User: The target is a DUF3606 domain-containing protein from Bradyrhizobium.

Target sequence: MLSSRPPRPIRTTLDLANAVQVKSVRRRLRISNTDLVRIVDKIGNSLTAIEKEVEIEKLTVQQCNAKDTPTTLE

Starting nanobody: QVQLVESGGGLVQPGGSLRLSCAASGFTFSSYLMIWVRQAPGKGPEWIAYILGSRSTIRDDSTKGRFTISRDNAKNTLYLQMTSLKPEDTALYYCARDGNSYDDDDYRGPGTQVTVSS

All structures and binding effects here are inferred by computation rather than measured.

What does p.Leu33Asn/p.Tyr50Lys/p.Tyr102Asp do to the binder?

Model: The modelled interface deteriorates sharply, so the starting design remains the template for further swaps. Originally, binder Leu33 rests against target Asn33 and Val37, while binder Tyr50 touches Val37 and hydrogen-bonds to target Asp41. Binder Tyr102 lies against target Arg30 and Ile31. The variant cannot be placed reliably. Losing these greasy and aromatic surfaces may be why, but no one swap can be blamed.

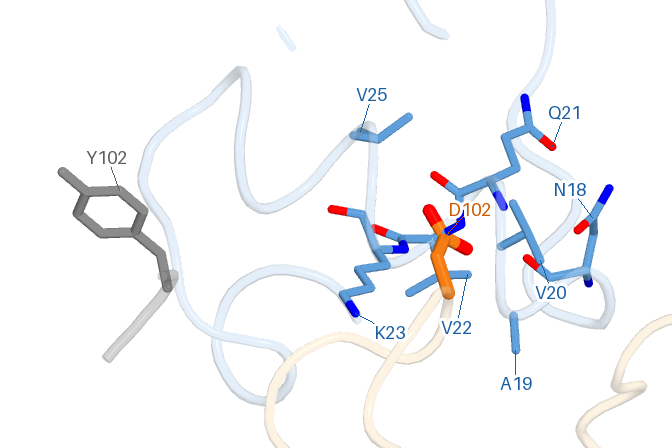
Swap p.Tyr102Asp is overlaid on the earlier pose, with the old side chain gray, the new one orange and target residues, including Ala19, Val22 and Lys23, blue. Dashes in these pictures mark polar contacts in a single prediction; the text follows the consensus of the predictions, so the two can differ.

User: What about p.Asp98Glu?

Model: This swap improves the modelled interface and enters the template. In the binder's CDR3 loop, Asp98 hydrogen-bonds to the backbone and side chains of target Asn33 and Thr34, at the start of a helix, where exposed backbone NH groups suit an acid. The longer Glu98 keeps all but the bond to the Asn33 side chain. Binder Asp103 also gains a salt bridge to target Arg27, which may contribute.

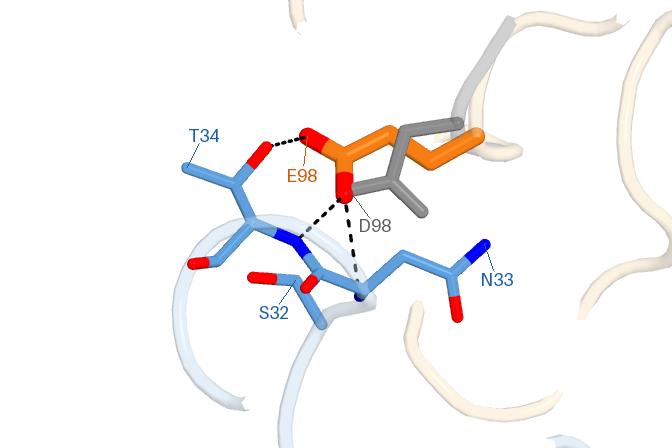
Swap p.Asp98Glu is shown with target Ser32, Asn33 and Thr34.

User: How does p.Leu33Gln/p.Glu98Thr/p.Tyr102Gln fare?

Model: The modelled interface deteriorates badly, and the template stands. No dependable pose emerges. Threonine lacks the charge and reach that binder Glu98 brings to target Asn33 and Thr34, and the glutamines put polar amides where the binder packed against target Val37 and Ile31. Any of these changes could matter.

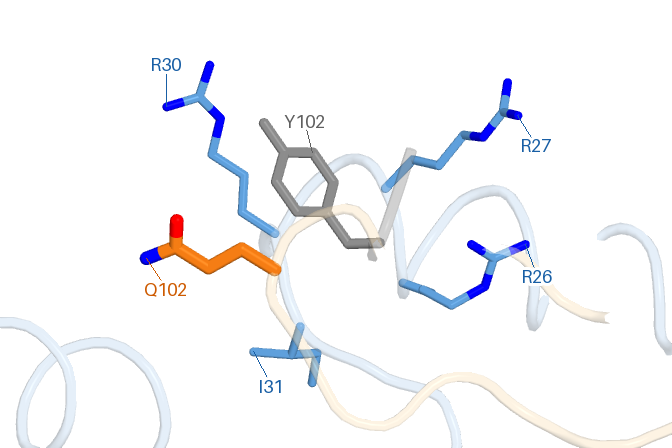
Swap p.Tyr102Gln is overlaid on the earlier pose beside target Arg26, Arg27, Arg30 and Ile31.

User: And p.Glu98Asp/p.Asp104Arg/p.Asp105Glu?

Model: This round brings a large deterioration in the modelled interface and is discarded. In the template, binder Asp104 hydrogen-bonds through its backbone to target Arg26, and binder Asp105 pairs with target Lys23 and Arg27. The variant's placement is uncertain, perhaps because the loop fits this basic patch less well. Asp98 merely restores the starting residue, but the effects cannot be separated.

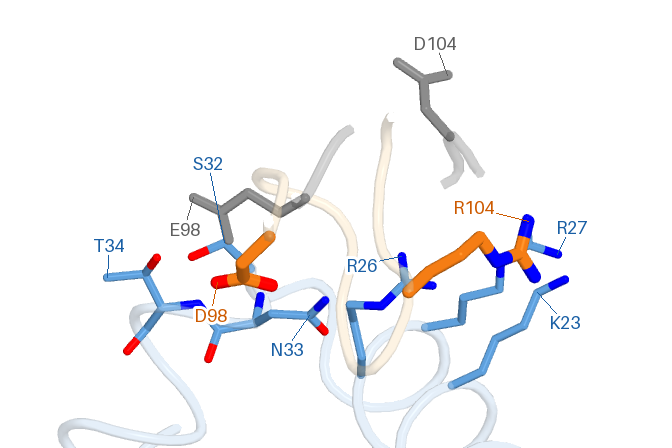
Swaps p.Glu98Asp/p.Asp104Arg are overlaid on the earlier pose near target Lys23, Arg26, Arg27, Asn33 and Thr34.

User: What happens with p.Asn100Val?

Model: The modelled interface improves, and Val100 joins the template. Neither residue at this CDR3 position holds a lasting contact with the target, and binder Asp103 even loses its salt bridge to target Arg27. The contacts do not explain the gain.

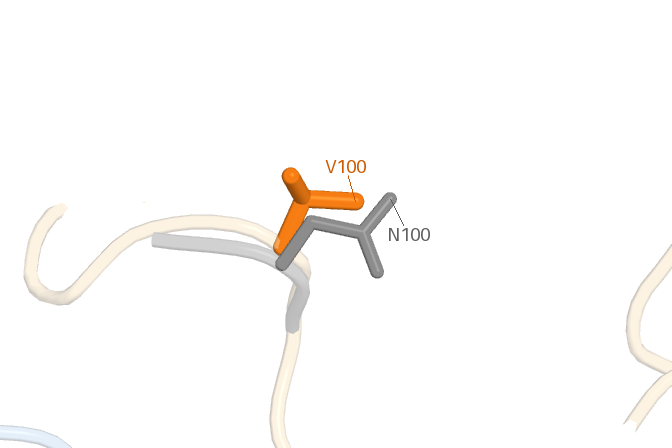
Swap p.Asn100Val is shown with no target residue close enough to draw.

User: What comes of p.Phe29Val/p.Glu98Asp/p.Asp106Glu?

Model: The modelled interface is about unchanged, so the template stays. Binder position 29, in CDR1, engages the target in neither form. Binder Asp98 bonds to the side chain of target Asn33 instead of its backbone, and Glu106 preserves Asp106's links to target Arg26 and Asn33. Binder Leu33 now reaches target Thr34, and binder Asp105 pairs with Arg26, without net benefit.

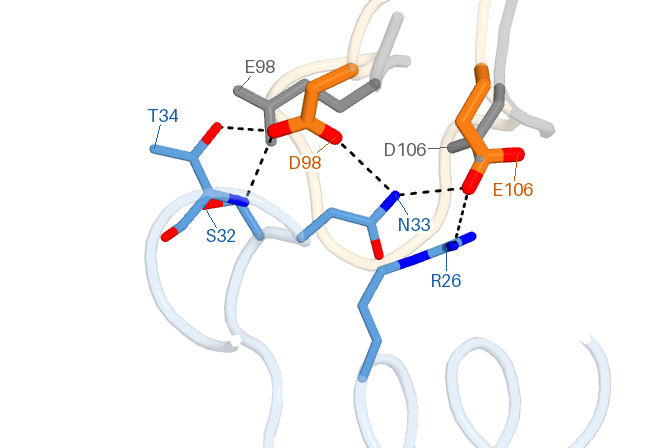
Swaps p.Glu98Asp/p.Asp106Glu appear with target Arg26, Ser32, Asn33 and Thr34.

User: How about p.Glu98Asp/p.Tyr102Glu/p.Asp106Leu?

Model: Together they make the modelled interface deteriorate greatly, and none is kept. Binder Asp98 still bonds to target Asn33 and Thr34, and Glu102 adds a salt bridge to target Arg30. However, binder Leu106 cannot pair with target Arg26 and only grazes Asn33. Binder Trp47 and Asp103 also let go of target Leu16 and Arg27, respectively. A new salt bridge need not offset losses elsewhere.

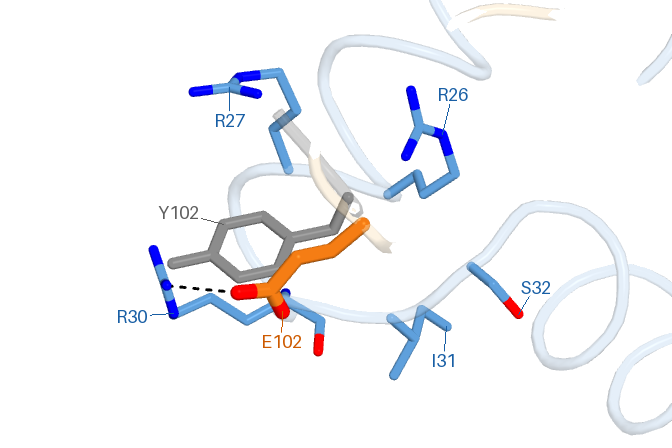
Swap p.Tyr102Glu appears with target Arg26, Arg27, Arg30, Ile31 and Ser32.

User: What does p.Leu33Phe/p.Tyr50Leu/p.Asp105Pro give?

Model: A steep deterioration of the modelled interface, leaving the template as it is. With no trustworthy pose, the causes are conjecture. Phenylalanine may crowd target Val37, leucine lacks the hydroxyl that binder Tyr50 offers target Asp41, and proline constrains the loop while removing the charge facing target Lys23.

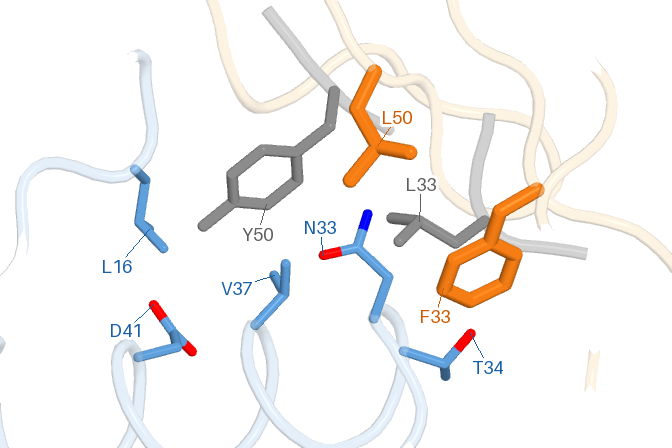
Swaps p.Leu33Phe/p.Tyr50Leu are drawn with target Leu16, Asn33, Thr34, Val37 and Asp41.

User: And p.Leu33Ile/p.Tyr50Val/p.Arg59Trp?

Model: Again the modelled interface deteriorates heavily, and the swaps are dropped. In the template, Leu33 and the CDR2 residues Tyr50 and Arg59 together cover target Leu16 and Val37. The variant finds no convincing placement although every replacement is hydrophobic, suggesting that this patch also needs a particular shape or the hydrogen bond to target Asp41.

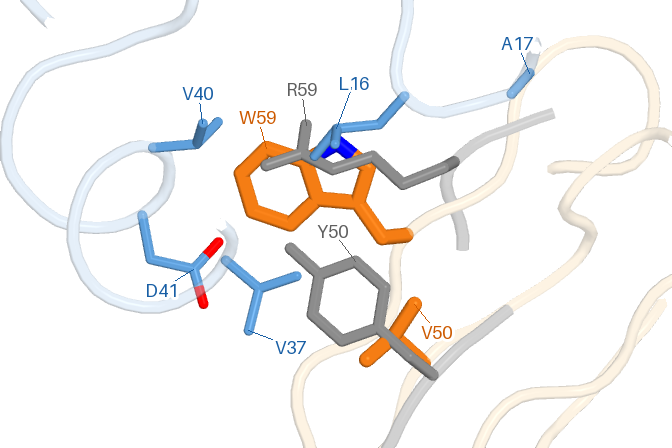
Swaps p.Tyr50Val/p.Arg59Trp are overlaid on the earlier pose near target Leu16, Ala17, Val37, Val40 and Asp41.

User: What is the effect of p.Thr57Ser?

Model: The modelled interface deteriorates, so the template keeps Thr57. This CDR2 threonine just brushes target Asp41, whereas serine makes no persistent contact. The lost methyl group might help support the loop, but so faint a contact explains little.

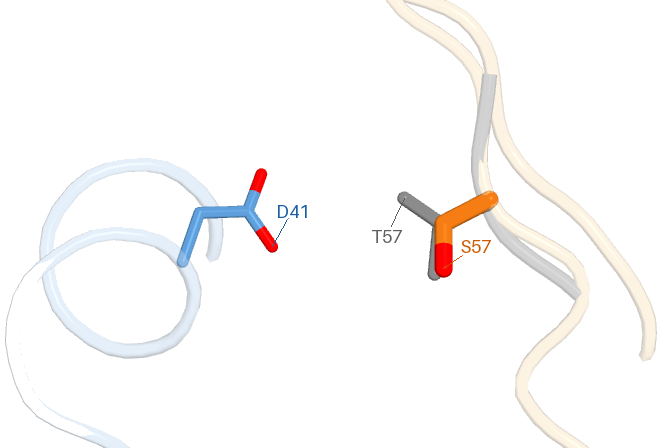
Swap p.Thr57Ser is shown beside target Asp41.

User: What about p.Asp106Glu alone?

Model: On its own it makes the modelled interface deteriorate and is not adopted. Binder Glu106 retains the salt bridge to target Arg26 but loses Asp106's hydrogen bond to target Asn33. That bond survived in the earlier round combining Glu106 with Asp98, so the longer acid may fit less well alongside the template's Glu98.

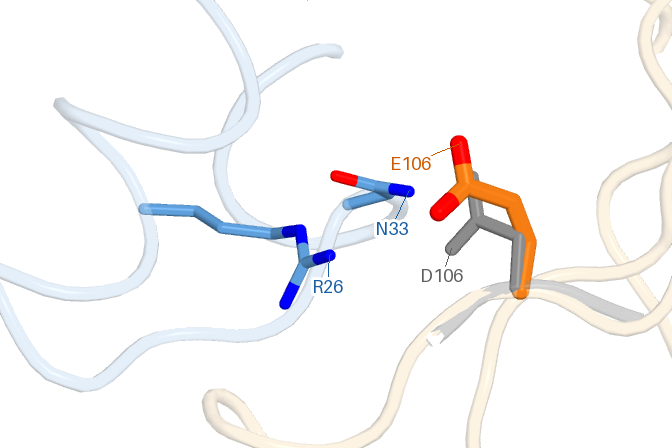
Swap p.Asp106Glu is shown with target Arg26 and Asn33.

User: How does p.Leu33Phe/p.Glu98Arg/p.Asp106Lys turn out?

Model: The modelled interface deteriorates severely, and the template holds. No reliable pose is found. Two binder acids become bases, plausibly setting Lys106 against the like charge of target Arg26 and removing the acceptor for the backbone of target Asn33 and Thr34. The bulkier binder Phe33 could contribute too.

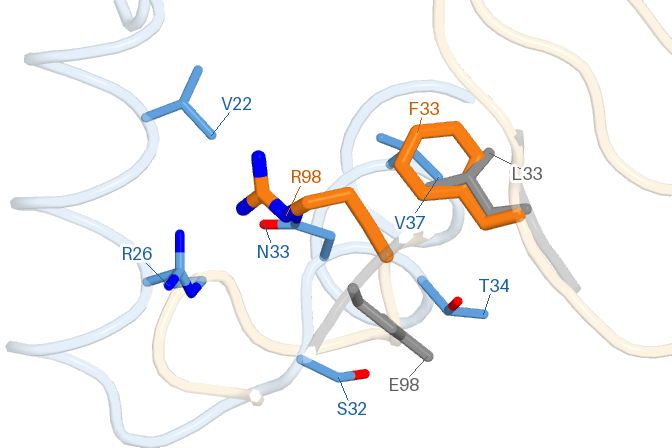
Swaps p.Leu33Phe/p.Glu98Arg are overlaid on the earlier pose near target Arg26, Asn33, Thr34 and Val37.

User: What happens with p.Gly99Ala?

Model: There is a large deterioration in the modelled interface, so Gly99 stays. Neither residue touches the target consistently, and the contacts offer no explanation. Glycine permits backbone shapes that alanine disfavors, which might matter in this particular version of CDR3.

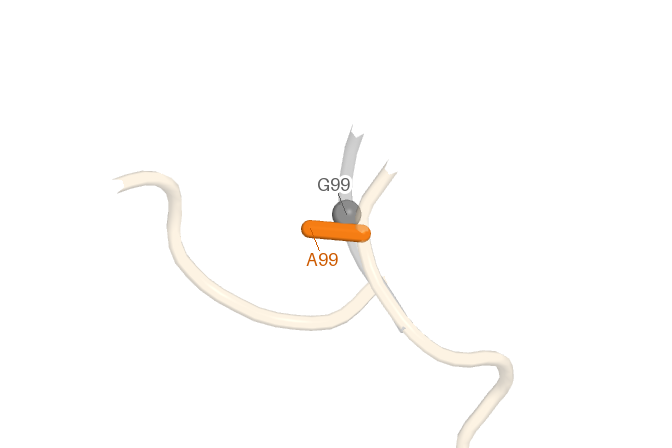
Swap p.Gly99Ala appears with no target residue near enough to draw.

User: And p.Asp106Leu by itself?

Model: The modelled interface deteriorates drastically, and the swap is rejected. Leucine can make neither binder Asp106's salt bridge to target Arg26 nor its hydrogen bond to target Asn33, and the variant has no well-defined pose. This isolated swap suggests that an acid here is central to the predicted binding.

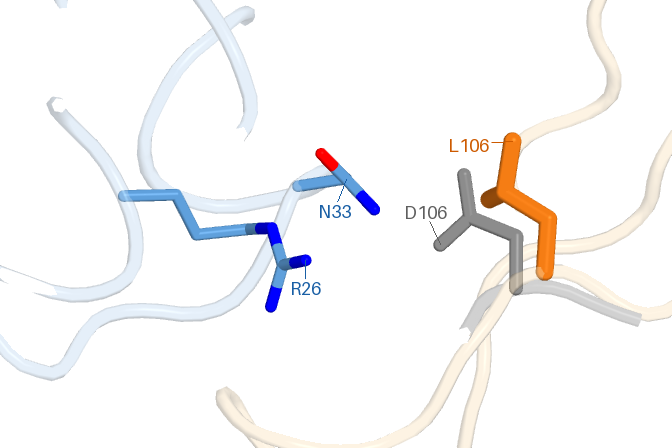
Swap p.Asp106Leu is drawn beside target Arg26 and Asn33.

User: What does p.Tyr50Arg/p.Arg59His/p.Tyr102Glu do?

Model: It causes a major deterioration of the modelled interface, so the template is retained. The swaps alter the binder's cover over target Leu16 and Val37 and remove the ring lying on target Arg30 and Ile31. The new contacts cannot be assigned with confidence, and either region could be responsible.

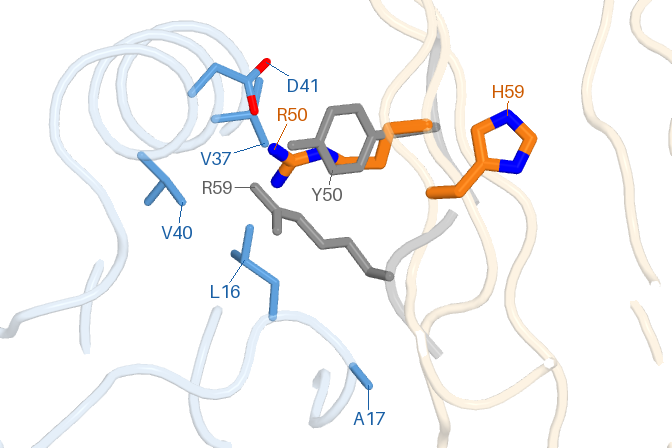
Swaps p.Tyr50Arg/p.Arg59His are overlaid on the earlier pose near target Leu16, Ala17, Val37, Val40 and Asp41.

User: What about only p.Tyr102Glu?

Model: Even alone, it makes the modelled interface deteriorate sharply, and Tyr102 remains. An acid might seem a natural partner for target Arg30, yet the variant cannot be positioned reliably. The likely inference is that this site favors a broad ring lying against Arg30 and target Ile31 over an opposite charge.

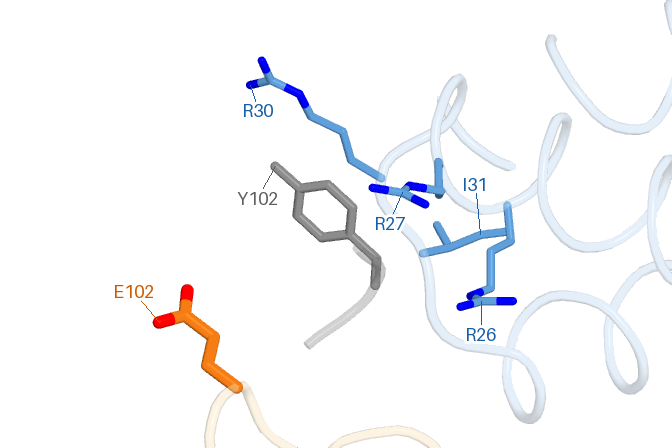
Swap p.Tyr102Glu is overlaid on the earlier pose beside target Arg26, Arg27, Arg30 and Ile31.

User: How does p.Glu98Asp/p.Asp104Arg/p.Asp106Glu fare?

Model: The modelled interface improves, and this becomes the template. Binder Asp98 and Glu106 both hydrogen-bond to target Asn33. Target Arg26 keeps its salt bridge to position 106, gains another from binder Asp105 and packs against binder Tyr102, while binder Leu33 reaches target Thr34.

In exchange, binder Arg104 only skims Arg26, where Asp104 made a backbone hydrogen bond, and binder Pro45, Trp47 and Asp103 lose contacts with target Val20, Leu16 and Arg27, respectively. The same swaps at 98 and 106 were neutral alongside p.Phe29Val, so the difference may come from adding Arg104, keeping Phe29, or both.

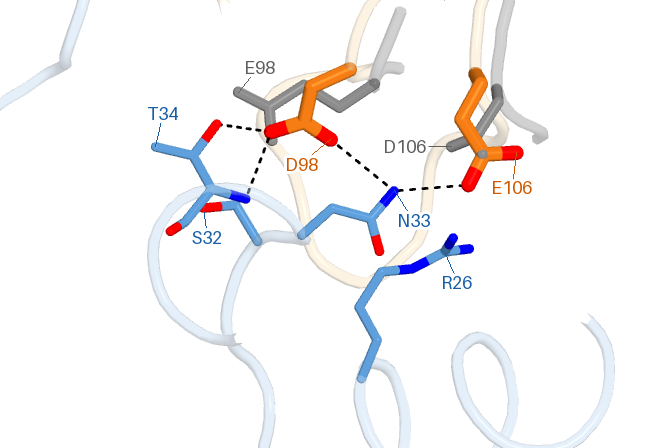
Swaps p.Glu98Asp/p.Asp106Glu are shown with target Arg26, Ser32, Asn33 and Thr34.

User: What does p.Gly99Ala do on this template?

Model: This time the modelled interface holds roughly level, and the swap is not carried forward. Position 99 still has no stable target contact, though binder Asp103 regains its backbone hydrogen bond to target Arg27. The earlier penalty apparently depended on the surrounding loop sequence.

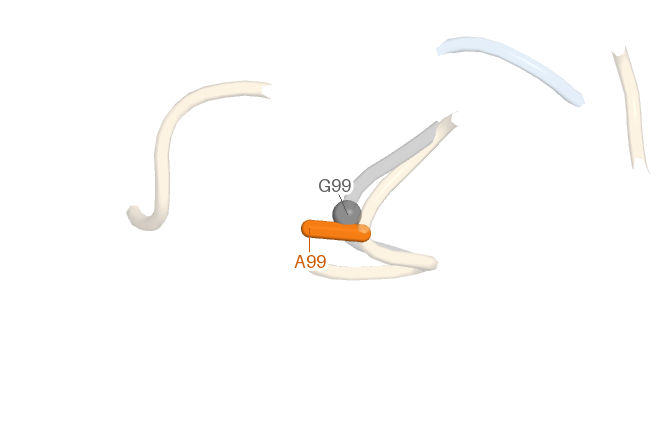
Swap p.Gly99Ala is shown with no target residue in drawing range.

User: And p.Ser56Gly?

Model: The modelled interface is essentially unchanged, and the template keeps Ser56. Neither residue at this CDR2 position maintains contact with the target, consistent with a side chain that contributes little.

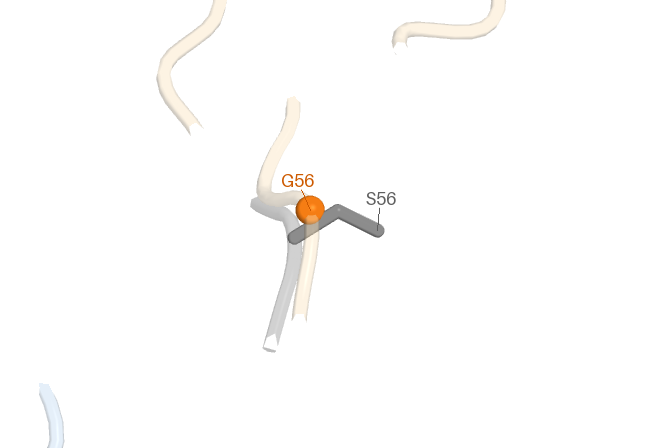
Swap p.Ser56Gly appears with no target residue close enough to include.

User: Which design is best overall?

Model: It is the starting nanobody with p.Asn100Val/p.Asp104Arg/p.Asp106Glu, numbered sequentially along the chain rather than by an antibody scheme. Position 98 is back to aspartate. Its modelled interface improves greatly on the start and is confidently predicted.

Final sequence: QVQLVESGGGLVQPGGSLRLSCAASGFTFSSYLMIWVRQAPGKGPEWIAYILGSRSTIRDDSTKGRFTISRDNAKNTLYLQMTSLKPEDTALYYCARDGVSYDRDEYRGPGTQVTVSS

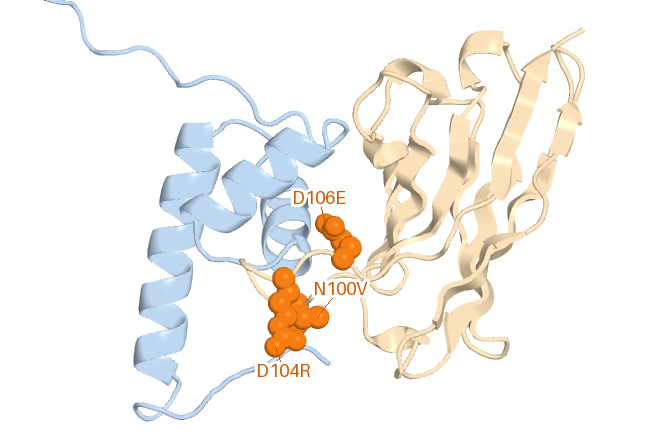
The whole final complex shows the target in pale blue and the binder in pale orange, with side chains that differ from the start as orange spheres.

User: What does this target want from a binder?

Model: The predictions favor well-placed acids in CDR3: binder Asp98 at target Asn33 and Thr34, Asp105 at target Lys23 and Arg26, and Glu106 linking target Arg26 and Asn33. Their lengths appear coupled, with Glu106 faring better alongside Asp98 than Glu98.

They also favor fitted aromatic and nonpolar surfaces. Binder Tyr102 lies on target Arg26, Arg27, Arg30 and Ile31. Binder Leu33, Tyr50, Leu52 and Arg59 cover the patch around target Leu16, Thr34 and Val37, with Tyr50 bonding to target Asp41, although positions 33, 50 and 59 were changed only in combinations and 52 not at all. The binder's framework Pro45 and Trp47, also never varied, add packing and backbone hydrogen bonds at target Ala19 and Ala17.

The predictions disfavor removing the acid at 106, trading the ring at 102 for glutamate, trimming Thr57 to serine and replacing several packing residues at once. Loop positions without steady contacts, such as 99 and 100, can still matter, so a swap there is best judged afresh on each template.